# Reshaping a nanobody against PhnG

The target was PhnG, a protein of the phosphonate C-P lyase system from Chloroflexales, in a sequence that may cover just one domain: MLTLSHILSCSPPHLVCELADQVLACYDQHAIRFISGPRYVLVQLRMRDGVAETLFNAGEILVTETRLELNGQFGFGMVIGRDPDHATALAILDAALRMPGDPHADLRPKIAALGHQLGTAYERRFAAAAATRVDFETF

The starting nanobody was: EVQLVESGGGLVQPGRSLTLSCAASGFTFENVWMGWYRQAPGKQRELVAAIVNEMTNYADSVKGRFTISRDNAKNSIYLQMNSLRPEDTALYYCAASRRFLPSSYWGQGTQVTVSS

The predicted pose of the binder on its target:
Amino acid sequence: MLTLSHILSCSPPHLVCELADQVLACYDQHAIRFISGPRYVLVQLRMRDGVAETLFNAGEILVTETRLELNGQFGFGMVIGRDPDHATALAILDAALRMPGDPHADLRPKIAALGHQLGTAYERRFAAAAATRVDFETF
Amino acid sequence: EVQLVESGGGLVQPGRSLTLSCAASGFTFENVWMGWYRQAPGKQRELVAAIVNEMTNYADSVKGRFTISRDNAKNSIYLQMNSLRPEDTALYYCAASRRFLPSSYWGQGTQVTVSS
């Protein structure tokens, strides 16, 4: 089963942003406090050699990351490529899902629905490509 | 330049209605957070109602009495205030924020006074 963070990072950006809009409608515009970003970061792409079972540096990948507080609750978002809104939407949703008492519990079935669509598309692409595990690492 | 201009405030008797308007200029209206805030003397400014696209939210104290709406063709939002009470007396501000950004745009405010 895909994690909520993985689903959101791989889902169409406009759908993720729409979910974040729903959360923000519950708060005033001062509820967001940016800690860092959105910013572009190069992260080390580490891959596992399937034969030797060793990690090696396969290069660097550009990501966009955002750290924020939503109504005092920390949230983090990171996506591949240059997409400040997608990364920030992820951070908003991450914060919302971490809040005590789970006041945004209605997000979970919505994200699961995205994951179902993503899993179907992801399985087709995964079956066509060699299986390679990719680990992200920040410099 | 972003500008927000409120209108429609005034003095009204309890139980009556008012409609506040906020005309916006200087930005694309879609996918923008907009809201109405109010601030009574000696109190903190509080969110009254917010709208993002078709999604709305209300402070508990105004649910069922106030309705926020949007007209994209006129770049305006409205606050229909029904069944007004003396505790609704405040300076009402229109506010906007570009999607997900912490920056704020504010109008000058329009006074609503509910008293007999």
């Amino acid at each position: 089963m895909l994690t909520l963070s993985h689903i959101l990072s791989c889902s169409p950006p406009h759908l993720v942003c729409e979910l974040a809009d729903q959360v923000l409608a519950c708060y005033d515009q001062h509820a967001i406090r940016f800690i860092s970003g959105p910013r572009y970061v190069l992260v080390q792409l580490r891959m596992r050699d399937g034969v030797a079972e060793t990690l090696f540096n396969a290069g660097e990948i550009l990501v966009t990351e955002t750290r924020l507080e939503l109504n005092g609750q920390f949230g983090f978002g990171m996506v591949i490529g240059r997409d400040p809104d997608h990364a920030t939407a992820l951070a908003i949703l991450d914060a919302a899902l971490r809040m005590p008492g789970d006041p945004h519990a209605d997000l979970r079935p919505k994200i699961a629905a995205l994951g179902h669509q993503l899993g179907t598309a992801y399985e087709r692409r995964f079956a066509a490509a060699a299986a390679t595990r990719v680990d992200f690492e920040t410099f | 330049e972003v500008q927000l201009v409120e209108s429609g405030g005034g003095l009204v008797q309890p139980g009556r209605s008012l409609t506040l308007s906020c005309a916006a200029s200087g930005f694309t209206f879609e996918n923008v957070w907009m809201g109405w805030y109010r601030q009574a003397p000696g109190k903190q400014r509080e969110l009254v109602a917010a709208i993002v696209n078709e999604m709305t939210n209300y402070a508990d104290s105004v649910k069922g009495r106030f309705t926020i709406s949007r007209d994209n063709a006129k770049n305006s939002i409205y606050l229909q205030m029904n069944s007004l009470r003396p505790e609704d007396t405040a300076l009402y501000y229109c506010a906007a924020s570009r999607r997900f950004l912490p920056s704020s745009y504010w109008g000058q405010g329009t006074q609503v006074t509910v008293s007999s």

Residues are numbered sequentially along each chain, without an antibody numbering scheme. Every structure and outcome here came from computation, and none was measured.

The site on PhnG was mostly helical. In the starting model, the nanobody's CDR2 loop lay along target Asp21, Gln22, Ala25 and Cys26, while CDR1 and part of the framework gathered around target Gln29. CDR3 reached the strand residue Phe34 and a largely nonpolar patch around target Leu24 and Ile92. Each variant was made from the best design so far, the parent, and compared with it.

## Along CDR2 and CDR3

We begin with glutamine in place of Ser104, in CDR3. Computed binding went down. The serine had hydrogen-bonded to target Gln29, but the variant could not be placed reliably, so the contacts offered no explanation.

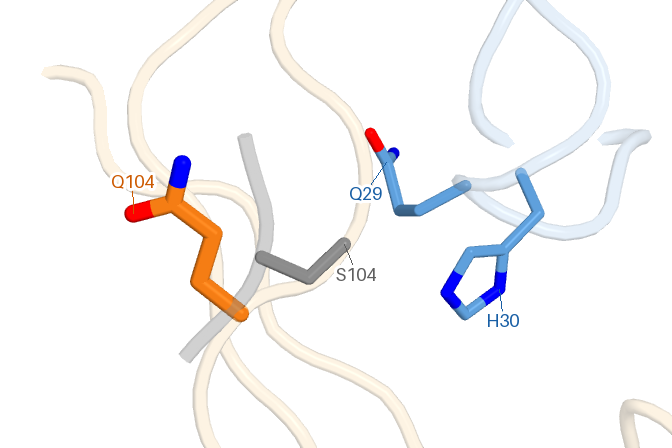
Glutamine in place of Ser104 near target Gln29 and His30, with the old side chain gray, the new one orange and target residues blue. Here and below, any dashes link polar atoms that lie close in one sampled model; a bond that most other predictions lack is treated as absent in the text.

Next came tyrosine in place of Met55 and leucine in place of Asn57, both in CDR2. This variant was inferior by the score. Met55 had rested on target Asp21 and Gln22, and Asn57 had hydrogen-bonded to the backbone of target Ala25. A leucine side chain cannot make that bond, though with the pose uncertain, neither replacement could be singled out.

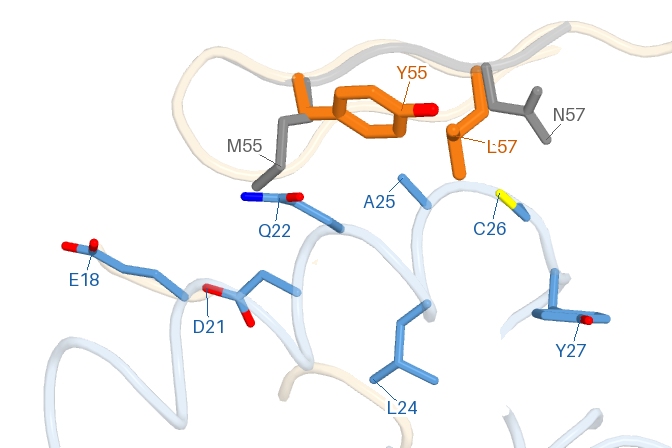
Tyrosine in place of Met55 and leucine in place of Asn57, laid onto the parent's pose near target Asp21, Gln22 and Ala25.

Isoleucine in place of both Phe100 and Leu101 made the nanobody less likely to bind, by the model. Leu101 had only grazed target Phe34, whereas Phe100 had nestled among target Cys17, Ala20, Leu24, Asp85, Thr88, Ala89 and Ile92. Losing the ring was the likelier cause, but no dependable structure emerged to support that.

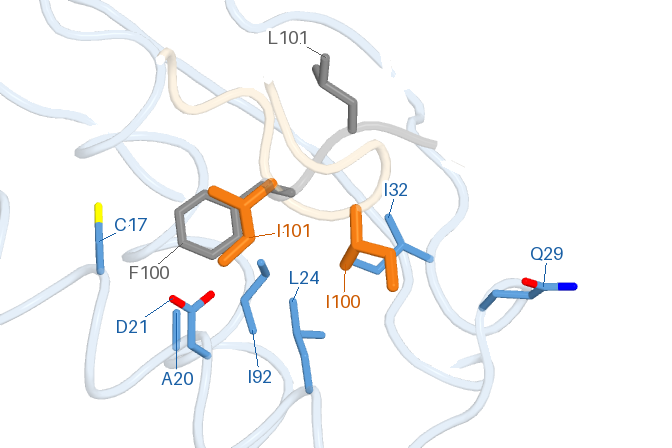
Isoleucine in place of Phe100 and Leu101, with target Cys17, Leu24, Gln29 and Ile92.

What about tryptophan in place of Phe100? It was expected to hurt. The model settled on no clear arrangement, but the patch around target Leu24 and Ile92 may have lacked room for a double ring.

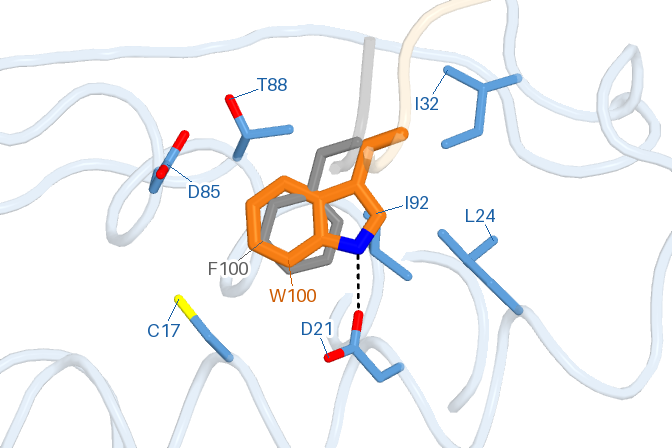
Tryptophan in place of Phe100, with target Leu24, Thr88 and Ile92.

With tyrosine in place of Asn57 and serine in place of Phe100, computed binding fell. The new contacts were unresolved. Small, polar serine would probably cover little of the nonpolar patch, although disturbing the bond to target Ala25 could also have mattered.

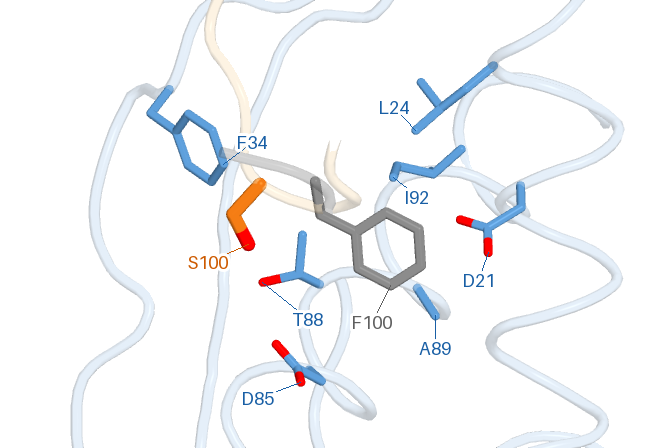
Serine in place of Phe100, with target Leu24, Ala89 and Ile92.

Arginine in place of Met55 was inferior to the parent by the score. A positive charge near target Asp21 might sound attractive, yet no trustworthy pose appeared to show a salt bridge. The side chain may simply have been too long for this spot.

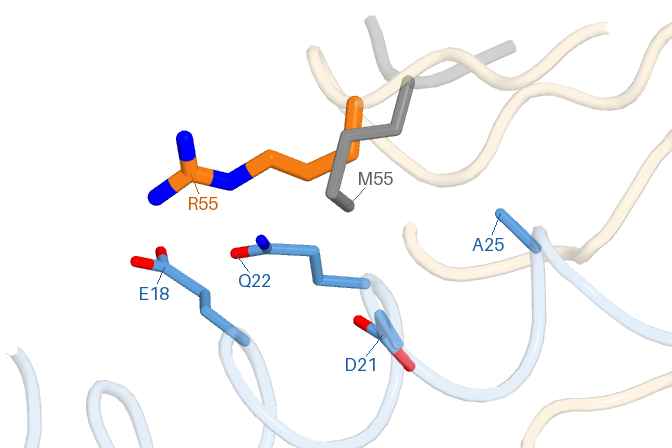
Arginine in place of Met55, with target Glu18, Asp21 and Gln22.

Then came isoleucine in place of Asn57 with tyrosine in place of Pro102, a pair expected to hurt. The first removed the amide that had bonded to target Ala25, and the second put a bulky ring where proline had leaned on target Phe34. The complex was too uncertain to show what either did.

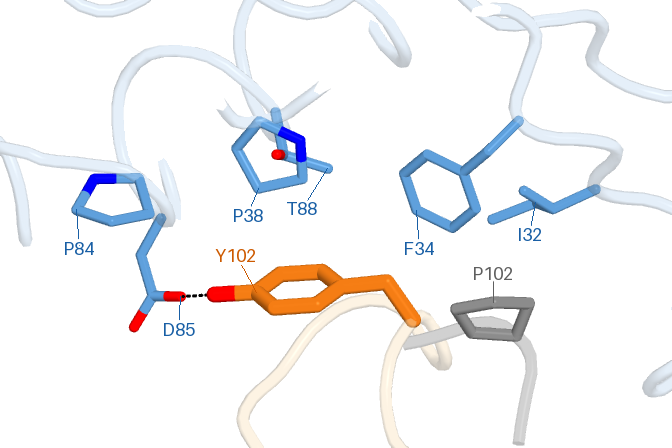
Tyrosine in place of Pro102, with target Ile32, Phe34 and Asp85.

Threonine in place of Ser104 lowered computed binding. It retained a hydroxyl like the one that had bonded to target Gln29, so that group alone was apparently not enough. Without a reliable pose the cause stayed open, and the starting design remained the parent.

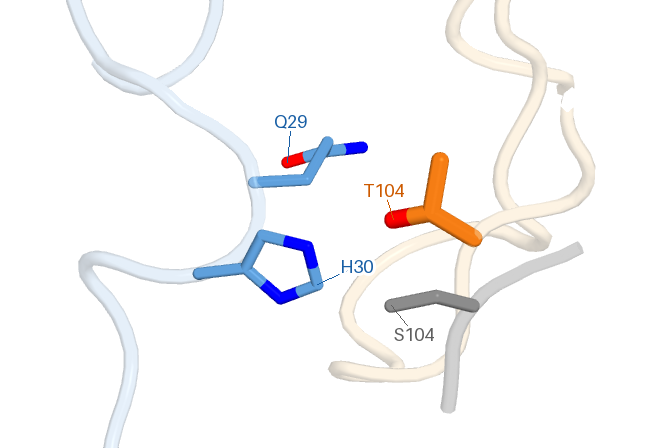
Threonine in place of Ser104, with target Gln29 and His30.

With asparagine in place of Met55, computed binding went up, and this variant became the parent. Asparagine still lay against target Asp21 and Gln22. Elsewhere, binder Trp33 gained a hydrogen bond to the backbone of target Tyr27, while binder Asn57 lost its bond to target Ala25. A shorter side chain may have let the nanobody settle differently on the helix.

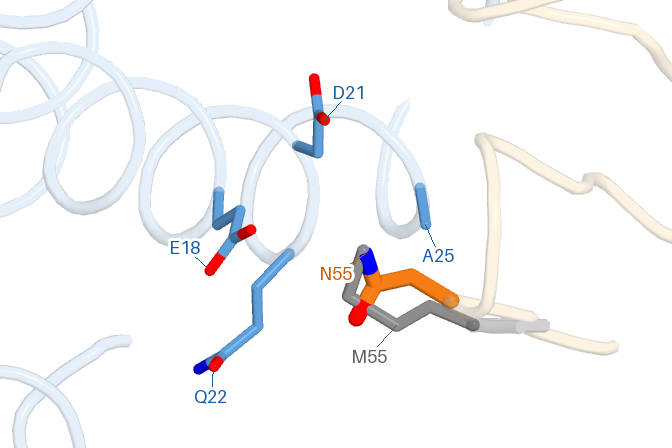
Asparagine in place of Met55, with target Asp21, Gln22 and Ala25.

## Around target Gln29 and the nonpolar patch

Aspartate in place of Ser97, in CDR3, left the design less likely to bind, by the model. Aspartate pressed on target Gln29, which serine had hardly reached, and binder Ala50 gained contact with target Ala25. However, binder Trp33 and Leu47 lost contact with target Asp28. Those losses, or the cost of partly burying a charge, may have outweighed the gains.

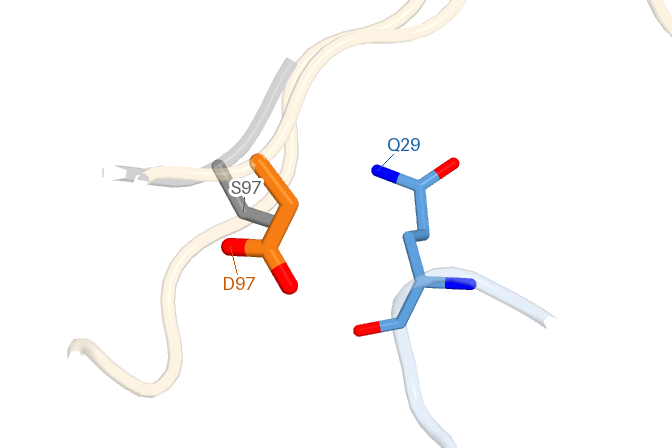
Aspartate in place of Ser97, with target Gln29.

Serine in place of Leu101, together with glutamine in place of Ser104, was superior by the score, and both were carried forward. In this parent, Ser104 had only brushed target Gln29 and His30; glutamine lay against both and hydrogen-bonded to His30. Position 101 stayed marginal, exchanging a glancing contact with target Phe34 for one with Gln29. Binder Ser97 also came to rest on Gln29, while binder Tyr37 lost its bond to that residue's backbone and binder Trp33 lost contact with target Asp28.

Recall that the same glutamine had lowered computed binding in the starting design. Its effect may have depended on Asn55 or Ser101, or Ser101 may have supplied the gain itself.

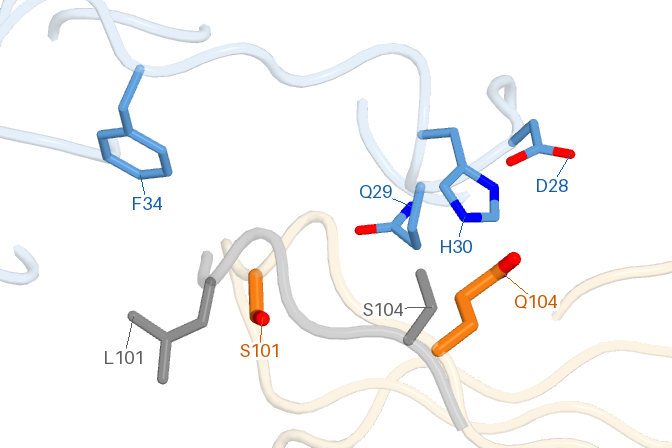
Glutamine in place of Ser104 and serine in place of Leu101, with target Gln29, His30 and Phe34.

Threonine in place of Pro102 left computed binding about level, so the parent stayed. Threonine touched target Ile32 as well as Phe34, a reminder that wider contact need not improve a prediction.

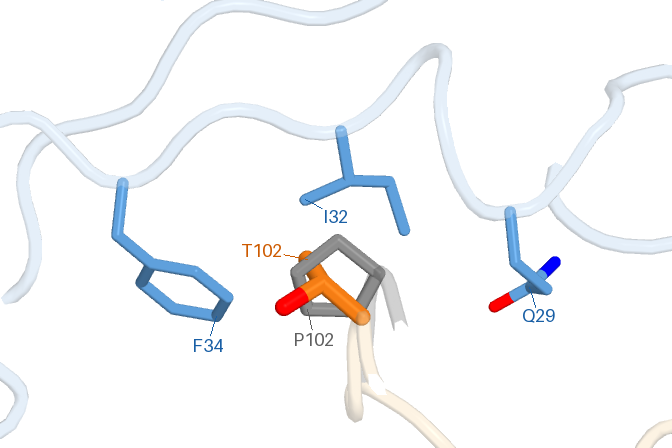
Threonine in place of Pro102, with target Gln29, Ile32 and Phe34.

Lysine in place of Phe100 sent computed binding sharply down. The model found no convincing placement. Presumably a flexible, charged chain was a poor substitute for a flat hydrophobic ring among target Leu24, Ala89 and Ile92.

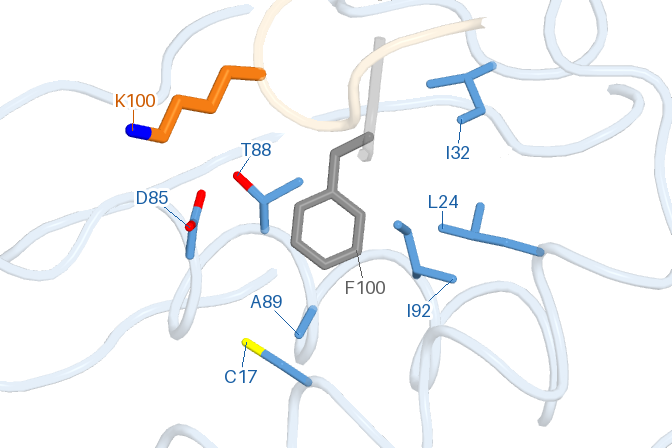
Lysine in place of Phe100, laid onto the parent's pose near target Leu24, Asp85 and Ile92.

In CDR1, tyrosine in place of Trp33 was expected to hurt badly. In this parent, tryptophan had contacted target Leu24 and Gln29 and hydrogen-bonded to the Leu24 backbone. Tyrosine still touched Leu24, but bonded to target Asp21 instead and no longer met Gln29.

The losses spread: binder Tyr37 gave up a hydrogen bond to target Asp28, binder Asn55 left target Asp21, and binder Ser97 left target Gln29. This suggested that the larger indole ring helped seat the surrounding interface.

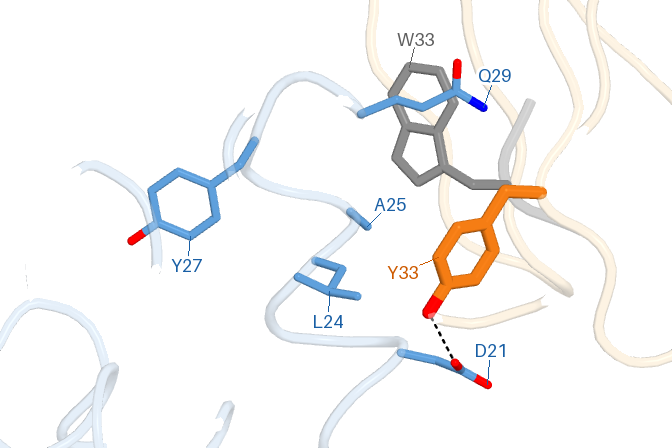
Tyrosine in place of Trp33, with target Asp21, Leu24 and Gln29.

## The target's Asp21 helix and neighboring surfaces

Alanine in place of Asn55 made the nanobody more likely to bind, by the model, and was kept. The contacts with target Asp21 and Gln22 were unchanged, so they did not explain the gain. The trend from arginine through methionine and asparagine to alanine suggested that small size mattered more than polarity here.

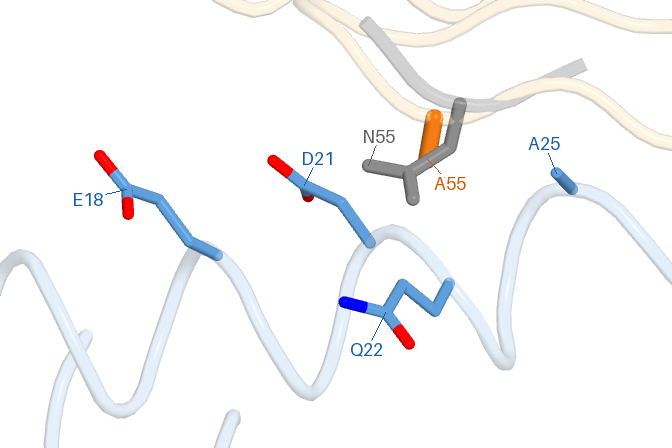
Alanine in place of Asn55, with target Asp21, Gln22 and Ala25.

Isoleucine in place of Val52, combined with threonine in place of Pro102, was expected to help, and this variant became the parent. Isoleucine kept valine's contacts with target Asp21 and Ala25 and also reached Leu24. Threonine lay on target Ile32 and Phe34, while hydrogen bonds to target His30 were lost from both the backbone at binder position 102 and binder Gln104. Since threonine alone had been neutral in an earlier parent, isoleucine's added nonpolar contact was a plausible cause, but it was never tested separately.

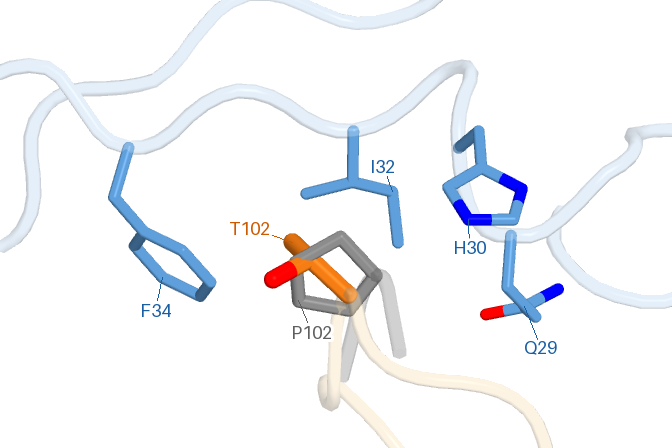
Threonine in place of Pro102, with target His30, Ile32 and Phe34.

Methionine in place of Phe100 was inferior by the score and was not kept. It held on to target Thr88, Ala89 and Ile92 but lost Leu24 and Asp85. Though hydrophobic, the slender chain apparently could not span the patch as the ring had.

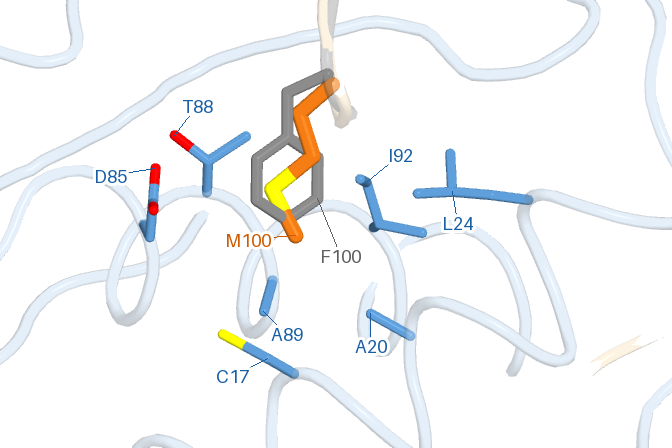
Methionine in place of Phe100, with target Leu24, Asp85, Thr88 and Ile92.

## The interface as a whole

The best design overall carried Ile52, Ala55, Ser101, Thr102 and Gln104. It was far superior to the start by the score, and its interface was predicted with confidence.

Its sequence was: EVQLVESGGGLVQPGRSLTLSCAASGFTFENVWMGWYRQAPGKQRELVAAIINEATNYADSVKGRFTISRDNAKNSIYLQMNSLRPEDTALYYCAASRRFSTSQYWGQGTQVTVSS

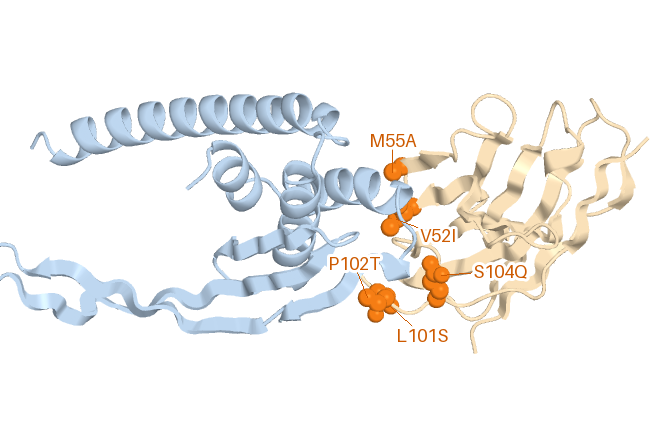
The whole final complex, with the target pale blue, the binder pale orange and side chains that differ from the start as orange spheres.

So what did this target want from a binder? Above all, the predictions favored phenylalanine at 100, spanning the patch from target Leu24 to Ile92, and tryptophan at 33, bridging target Leu24 and Gln29. Around them, binder Asn53 and Arg99 met target Asp21 with a hydrogen bond and a salt bridge, and binder Tyr37 bonded to target Asp28, although those positions were never varied.

The predictions also favored a small residue at binder position 55. With evidence only from pairs, they favored isoleucine at 52 with threonine at 102, serine at 101 with glutamine at 104, and keeping asparagine at 57. They argued against long side chains at 55, aspartate at 97, threonine at 104 in the starting design, tyrosine at 33, and every replacement tried for Phe100, most strongly lysine.